The target is a CDI immunity protein domain-containing protein from Bacillaceae, possibly one domain of it: MLIDKQPVIQDFFSFLKSDLLYVLECLSRGEPWQDHMMGYELPEHSEEIEFKEGIMIFINTASYKEIIMNSSDFYGCLKEICMEFVGENQEQKIQVYVLMDKIKTVLNL

The starting design is a helical minibinder of 78 residues: PSVEEVLKREELRRPIKRLLRLLEQKGDEVSEELVRSFIMNAAADFDPREREVLKEALSKMSKEEIEALLRRVLEEMR

Backbone model:
């Protein structure tokens, strides 16, 4: 559960909700994404060899923090915020579910 | 210490790469103030003297000058 994760993970997914659909589209295409505050990088896009083991996330709101998440943990956290979003935005339920299925395939889960 | 010496701290290597990527992808949408705040946040735990060196130097530079400095710093860290 997201509440049990490190603060950097909780903050990343909490802030992701404000731009969720755009980020889901990027993920569904296997593309990296960032804004001025946070971002992620898929292993195939990293030039750092140590980052090829998982998904790098970072946040730089008050201080810079980064961590590597395995794909299963990343997807689980993403699913949790997607369910919250759908609960608050019922009209976008099908769109979110379609994107989540695509993302599962992109992450080889 | 000089601004270049402070920027060469290992703690800043990856944040600088992230900022340069942001500038490459969305540069027109990123203000000078956002560039400066990104760097200062990445140096949040630095010694006050180091943070003052950064703040003073960055306040005198355009976004383009900051980008050029960051690229030079990364090249010299290899």
């Amino acid at each position: 559960m997201l509440i049990d994760k490190q603060p950097v993970i909780q903050d990343f997914f909490s802030f992701l909700k404000s731009d969720l659909l755009y980020v889901l589209e990027c993920l569904s295409r296997g593309e990296p994404w960032q804004d001025h505050m946070m971002g992620y990088e898929l292993p195939e896009h990293s030039e750092e060899i140590e980052f090829k083991e998982g998904i790098m996330i970072f946040i730089n709101t008050a201080s810079y923090k980064e961590i590597i998440m395995n794909s299963s943990d990343f997807y689980g956290c993403l699913k949790e915020i997607c369910m919250e979003f759908v609960g608050e935005n019922q009209e976008q339920k099908i769109q979110v579910y379609v994107l989540m299925d695509k993302i599962k395939t992109v992450l080889n889960l | 210490p000089s601004v270049e010496e402070v920027l060469k701290r290992e703690e800043l290597r990856r944040p600088i790469k992230r900022l340069l990527r942001l500038l490459e992808q969305k540069g027109d949408e990123v203000s000078e103030e956002l560039v400066r705040s990104f760097i200062m946040n990445a140096a949040a735990d630095f010694d006050p003297r180091e943070r003052e060196v950064l703040k003073e130097a960055l306040s005198k530079m355009s976004k383009e000058e900051i980008e050029a400095l960051l690229r030079r710093v990364l090249e010299e860290m290899r």

The site on the target consists mostly of strands and loops. It offers a hydrophobic patch (M56, F58, Y64), acidic side chains (E41, E47, E48, E66) and two largely polar stretches, Q34 to H36 and N60 to S63. The binder faces it with helices 2 and 3 and the loop that follows.

All structures and binding changes here are computed, not measured. Each round mutates the baseline, the best design so far, and its mutations carry forward only if they improve on it.

## Round 1: P15K+R21L+Q25K

On binder helix 2, P15 rests against target Y64, R21 pairs with target E41, and Q25 grazes target Q34. Following P15K+R21L+Q25K, how does the binder compare with the starting design?

It is predicted to bind far worse, and no reliable bound structure emerges. Leucine cannot keep the salt bridge and lysine may fit poorly in proline's place, but the effects cannot be separated.

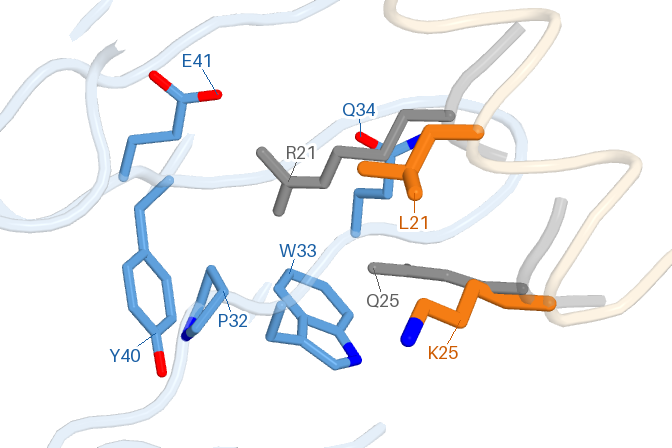
R21L and Q25K near target Q34, Y40 and E41, with old side chains gray, new ones orange and target residues blue. Here and below, any dashes link polar atoms that lie close in one sampled model; the discussion ignores those that don't recur across predictions.

## Round 2: F38H

F38, on binder helix 3, lies against target H36 and N60 and makes a backbone hydrogen bond to N60. Is the F38H variant a stronger binder?

No, it is predicted to be weaker. Histidine adds a hydrogen bond to target N60 but leaves H36. Elsewhere, binder N41 gains a backbone bond with target Y64, while binder R18 stops packing there. The larger, nonpolar ring seems worth more than the added hydrogen bonds.

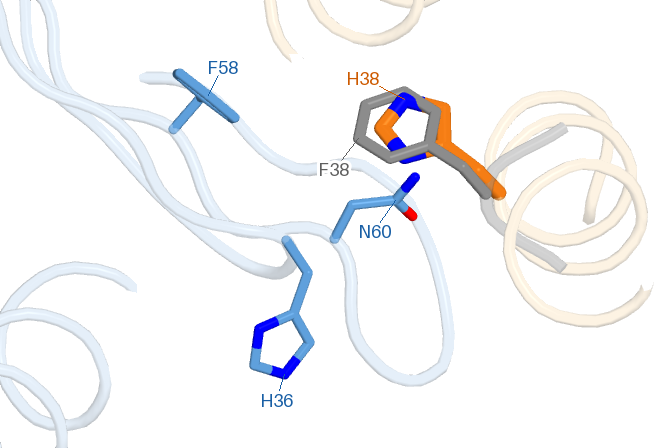
F38H beside target H36, F58 and N60.

## Round 3: L34Q

Binder L34, also on helix 3, leans on target H36. Does L34Q favour binding or disfavour it?

The prediction favours it by a large margin, and L34Q enters the baseline. Glutamine still touches target H36, while binder F38 now reaches target F58 and binder N41 bonds to the backbone of target N60. An unbranched side chain may let helix 3 settle more snugly.

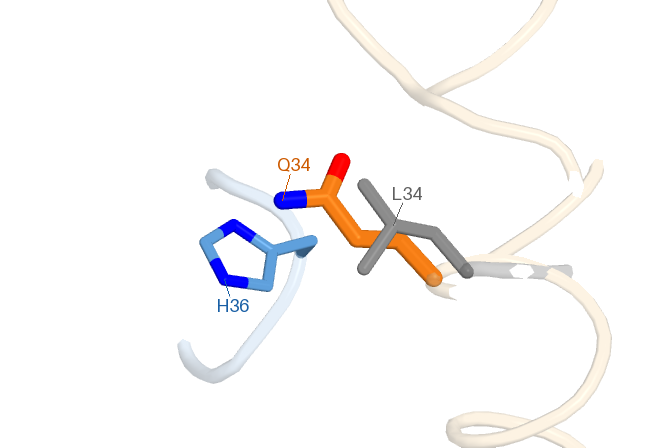
L34Q beside target H36.

## Round 4: R18H+D45E+S59G

R18, on binder helix 2, forms salt bridges with target E41 and E66, covers the hydrophobic patch, and hydrogen-bonds to target Q34 and Y64. Binder D45 (loop) and S59 (helix 4) make no lasting contact. After R18H+D45E+S59G, how does binding compare with the baseline?

It is computed to be comparable, so the baseline stands. Histidine keeps the hydrogen bonds and the packing with target F58 and Y64, but gives up M56 and the salt bridges. Binder R14 also loses a bridge to target E50. Those charge pairs appear dispensable.

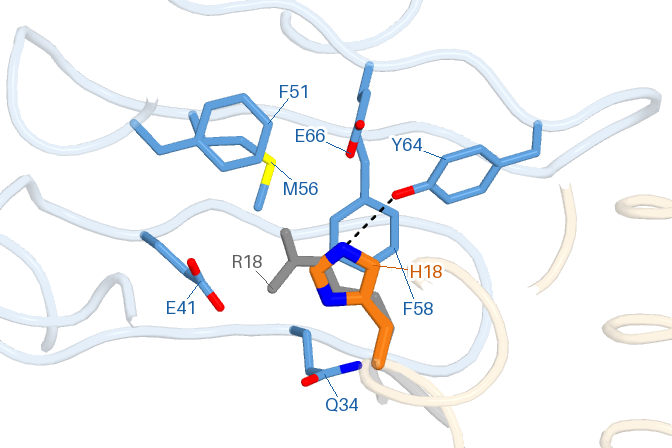
R18H among target E41, M56, F58, Y64 and E66.

## Round 5: K26R+Q34M+S37E

K26, on binder helix 2, hydrogen-bonds to the backbone of target Q34. On helix 3, the binder's own Q34 touches target H36, and S37 has no regular partner. Does K26R+Q34M+S37E make a stronger binder?

No, it is expected to bind about as well and is not kept. Arginine and methionine preserve the old contacts. Since methionine is unbranched but nonpolar, glutamine's advantage over leucine may come from shape more than polarity.

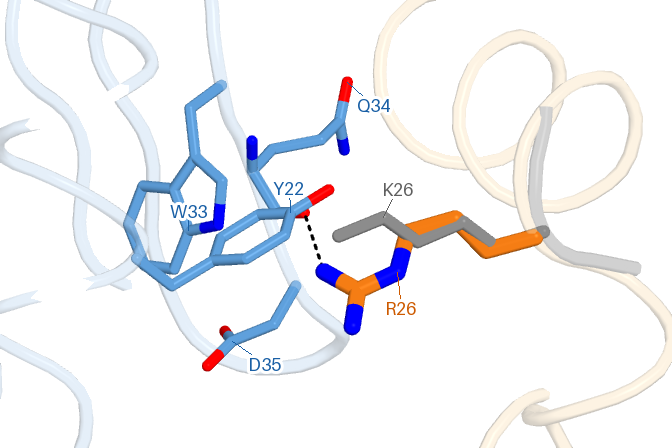
K26R near target Y22, W33, Q34 and D35.

## Round 6: R13Y+K17H+R18N

On binder helix 2, R13 and K17 both pair with target E48, while R18 spans the hydrophobic patch and nearby acids. Does R13Y+K17H+R18N help binding or hinder it?

It greatly hinders predicted binding. Binder Y13 finds no stable partner, H17 only brushes target E47, and N18 keeps its hydrogen bonds but packs against target F58 alone. Binder R14 shifts toward target Y64. Stripping so much positive charge from a helix facing acids, while shrinking residue 18, is a plausible cause.

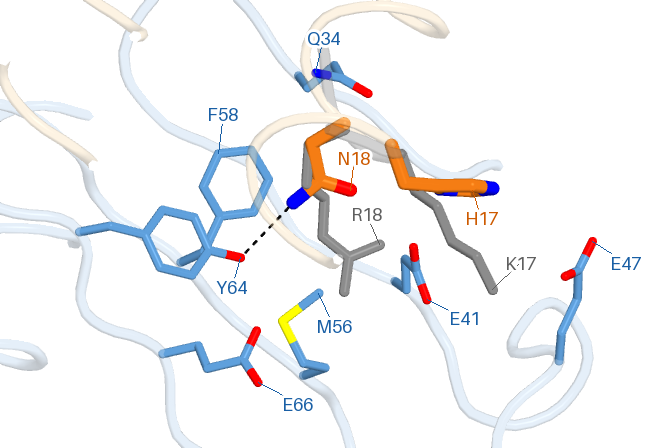
R18N and K17H with target Q34, E47, F58 and Y64.

## Round 7: R14I+R18H+R21K

R14, on binder helix 2, bridges to target E50 and E66 and lies against F51. Binder R18 covers the hydrophobic patch and, like R21, pairs with target E41. With R14I+R18H+R21K, how does the binder compare with the baseline?

It is predicted to bind better, and all three mutations carry forward. I14 packs against target E48, H18 covers the patch and bonds to target Y64, and K21 retains the bridge to target E41. R18H appeared in round 4 without a gain, which hints that the other mutations matter, but the contacts do not clearly explain the improvement.

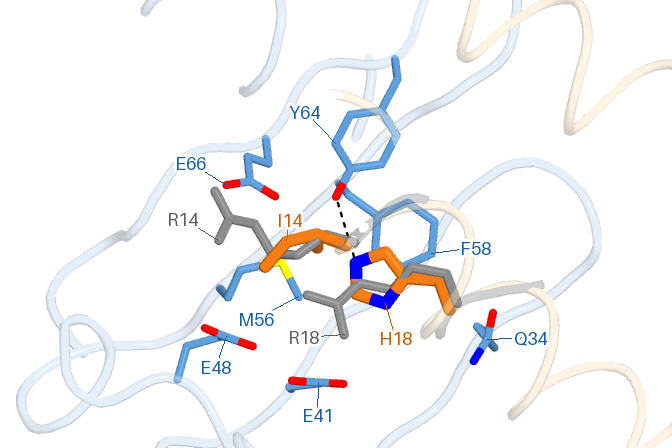
R18H and R14I among target E48, M56, F58, Y64 and E66.

## Round 8: H18V+L22N+F38L

On binder helix 2, H18 sits on the hydrophobic patch and L22 lies along target Q34, D35 and H36. Binder F38 meets target H36, F58 and N60. Is the H18V+L22N+F38L variant a stronger binder?

No, its modelled binding is far weaker. V18 loses target M56 and Y64, N22 hardly reaches its neighbours, and L38 loses target F58. Binder Q34 also parts from target H36. Thinner packing across both helices probably explains the drop.

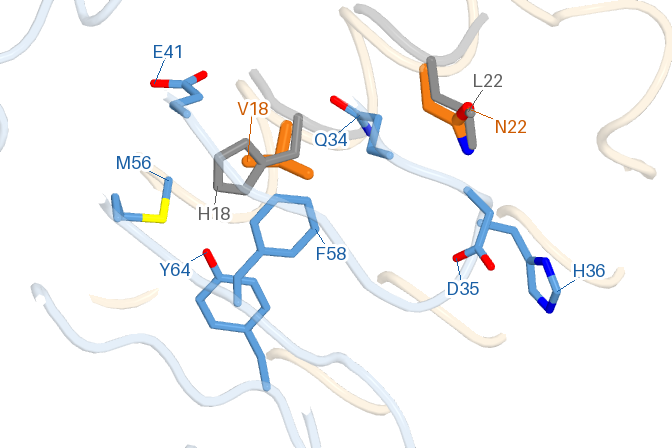
H18V and L22N near target Q34, D35, H36, F58 and Y64.

## Round 9: R13M+L22E+F38L

Binder R13 pairs with target E48, while binder L22 and F38 both pack against target H36 and its surroundings. Does R13M+L22E+F38L favour binding or disfavour it?

The prediction strongly disfavours it, and the binder cannot be placed with confidence. Methionine cannot form the salt bridge, and glutamate would bring negative charge near target D35. Either could contribute, as could losing the ring at 38.

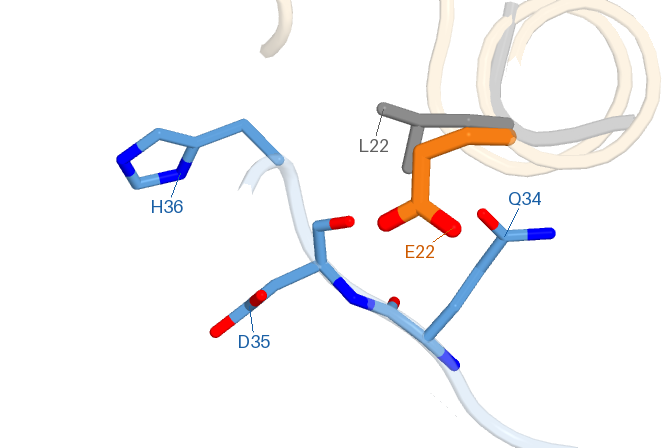
L22E beside target Q34, D35 and H36, with the variant laid onto the baseline's pose.

## Round 10: L22F

Binder L22 lines target Q34, D35 and H36. Following L22F alone, how does binding compare with the baseline?

It is computed to be worse. Phenylalanine touches the same residues, but binder K26 loses its hydrogen bond to the backbone of target Q34. The bulkier ring may disturb the fit one helical turn away.

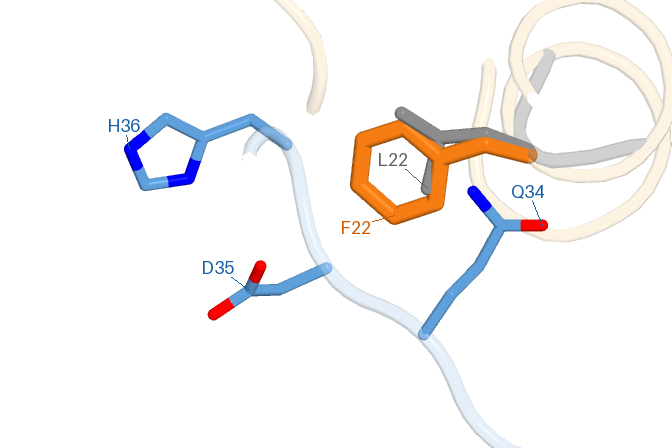
L22F against target Q34, D35 and H36.

## Round 11: N41Y

N41, on binder helix 3, hydrogen-bonds to the backbone of target N60 and T61 and touches A62. Is the N41Y variant a stronger binder?

No, its predicted binding is about the same, so asparagine stays. Tyrosine gives up the hydrogen bonds and lies along target N60, T61 and A62. Broader packing apparently makes up for the lost polar contacts.

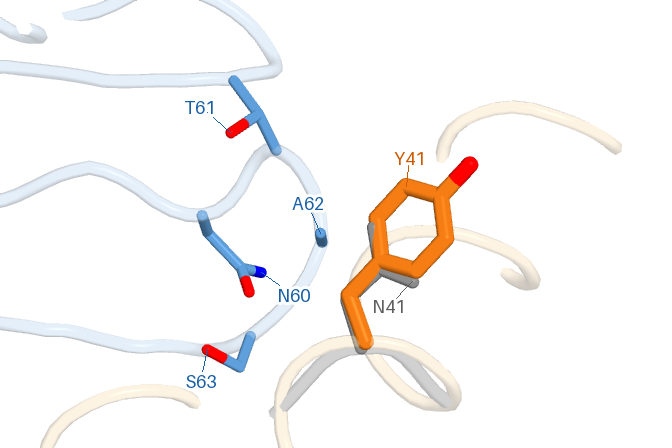
N41Y along target N60, T61, A62 and S63.

## Round 12: I14A+L22H+N41L

Binder I14 touches target E48, L22 follows target Q34 to H36, and N41 bonds to the target backbone at N60 and T61. Does I14A+L22H+N41L work for binding or against it?

It works heavily against predicted binding. A14 now touches target Y64, H22 adds a bond to the backbone of target D35, and L41 packs without hydrogen bonds. Binder R13 loses its salt bridge and K26 its hydrogen bond. That last loss echoes L22F, suggesting that rings fit awkwardly at 22, though the other mutations may share the blame.

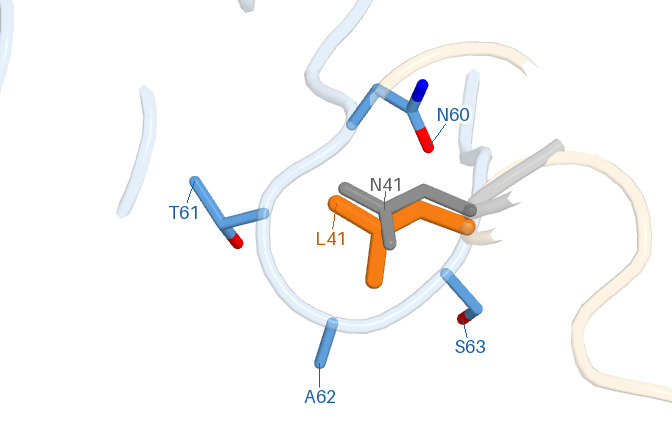
N41L beside target N60, T61, A62 and S63.

## Round 13: I14N+P15R+A44L

Binder I14 and P15 rest on target E48 and Y64 respectively, and A44, in the loop after helix 3, meets target S63. After I14N+P15R+A44L, how does the binder compare with the baseline?

It is expected to bind far worse, with no dependable structure to inspect. As in round 1, a long, charged residue replaces P15 and may crowd target Y64, but neither round isolates that change.

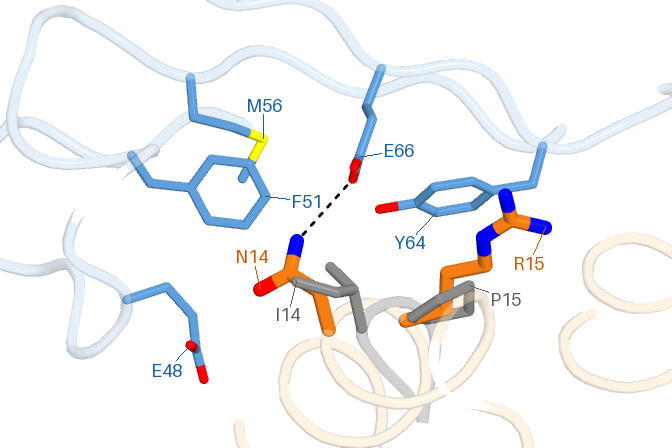
I14N and P15R near target E48, F51, M56, Y64 and E66.

## Round 14: R13N+F38L+N41D

Binder R13 bridges to target E48, F38 contacts target H36, F58 and N60, and N41 bonds to the target backbone. Does R13N+F38L+N41D give a stronger binder?

No, it is predicted to be much weaker, and its placement is uncertain. The mutations remove a ring and make the binder more negative opposite an acidic site. Aspartate also lacks asparagine's side-chain hydrogen-bond donor, so several causes are plausible.

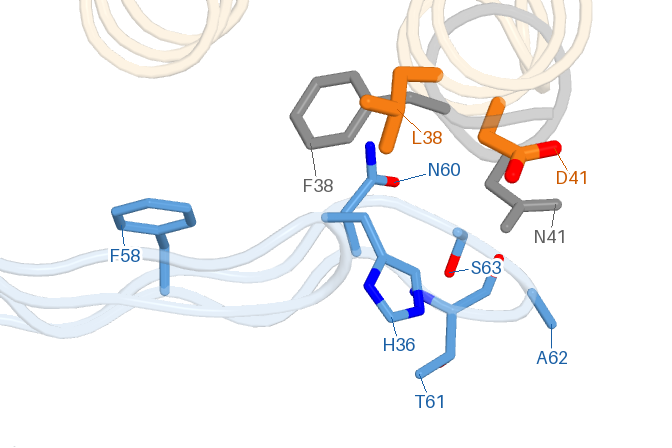
N41D and F38L with target H36, F58, N60 and T61.

## Round 15: A42K

A42, on binder helix 3, makes a backbone hydrogen bond to target N60. Does A42K favour binding or disfavour it?

It sharply disfavours computed binding, leaving no convincing bound arrangement. Lysine has the same backbone, so the likely trouble is a side chain too large for a spot where the helix comes close to the target.

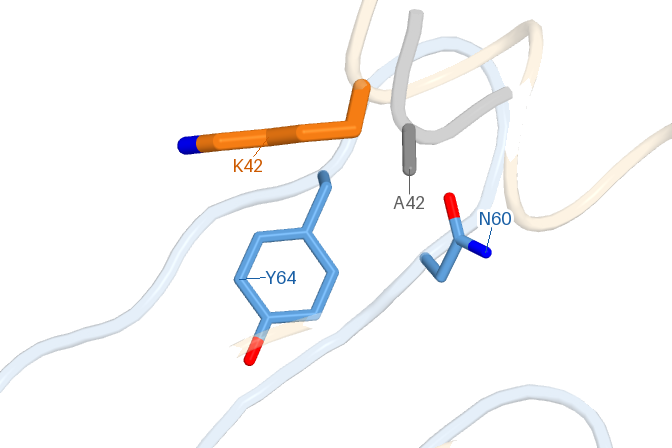
A42K near target N60 and Y64.

## Round 16: I14H+L22E+A42L

Binder I14 meets target E48, L22 lines target Q34 to H36, and A42 bonds to target N60. Following I14H+L22E+A42L, how does binding compare with the baseline?

It is predicted to be far worse. H14 reaches target F51 and M56 and bonds to E66, but E22 loses target Q34, L42 trades the bond to target N60 for contact with Y64, and binder F38 leaves target F58. Bulk at 42 and negative charge near target D35 may outweigh the new contacts.

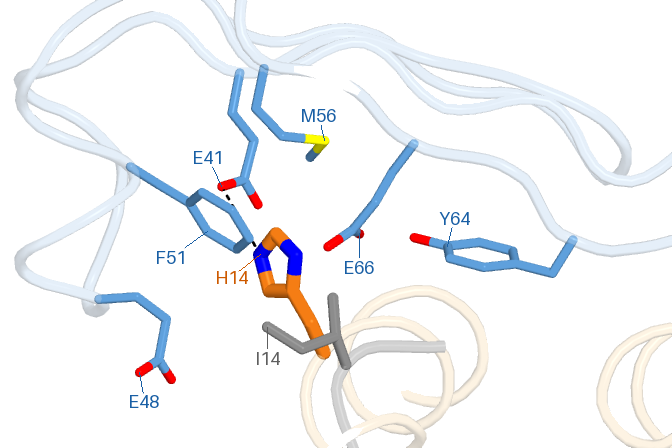
I14H among target E48, F51, M56 and E66.

## The design and its lessons

The best design comes from round 7, carries R14I+R18H+R21K+L34Q, and is predicted to bind far better than the start, with a confidently modelled interface: PSVEEVLKREELRIPIKHLLKLLEQKGDEVSEEQVRSFIMNAAADFDPREREVLKEALSKMSKEEIEALLRRVLEEMR

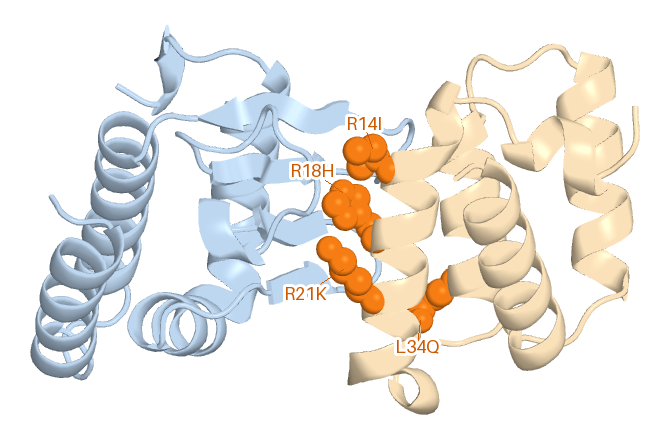
The whole final complex, with the target pale blue, the binder pale orange and side chains that differ from the start as orange spheres.

On binder helix 2, the predictions favour histidine or arginine at 18 over target M56, F58 and Y64, with compact P15 beside Y64 and leucine at 22 along target Q34 to H36. Positive side chains at 13, 17 and 21 meet target E48, E47 and E41, and lysine or arginine at 26 reaches the target backbone. Position 14 can do without charge, as isoleucine shows. Most of these preferences are inferred from combined mutations.

On helix 3, the predictions favour an unbranched glutamine or methionine at 34 against target H36, phenylalanine at 38 reaching target F58, and a small alanine at 42 next to target N60. Position 41 accepts either asparagine's hydrogen bonds or tyrosine's packing.

The clearest things to avoid, each predicted to weaken binding alone, are lysine at 42, histidine at 38 and phenylalanine at 22. The combined mutations also caution against replacing P15 with a long, charged residue, shrinking the rings at 18 and 38, placing an acid at 22, or removing the positive charges that face target E48.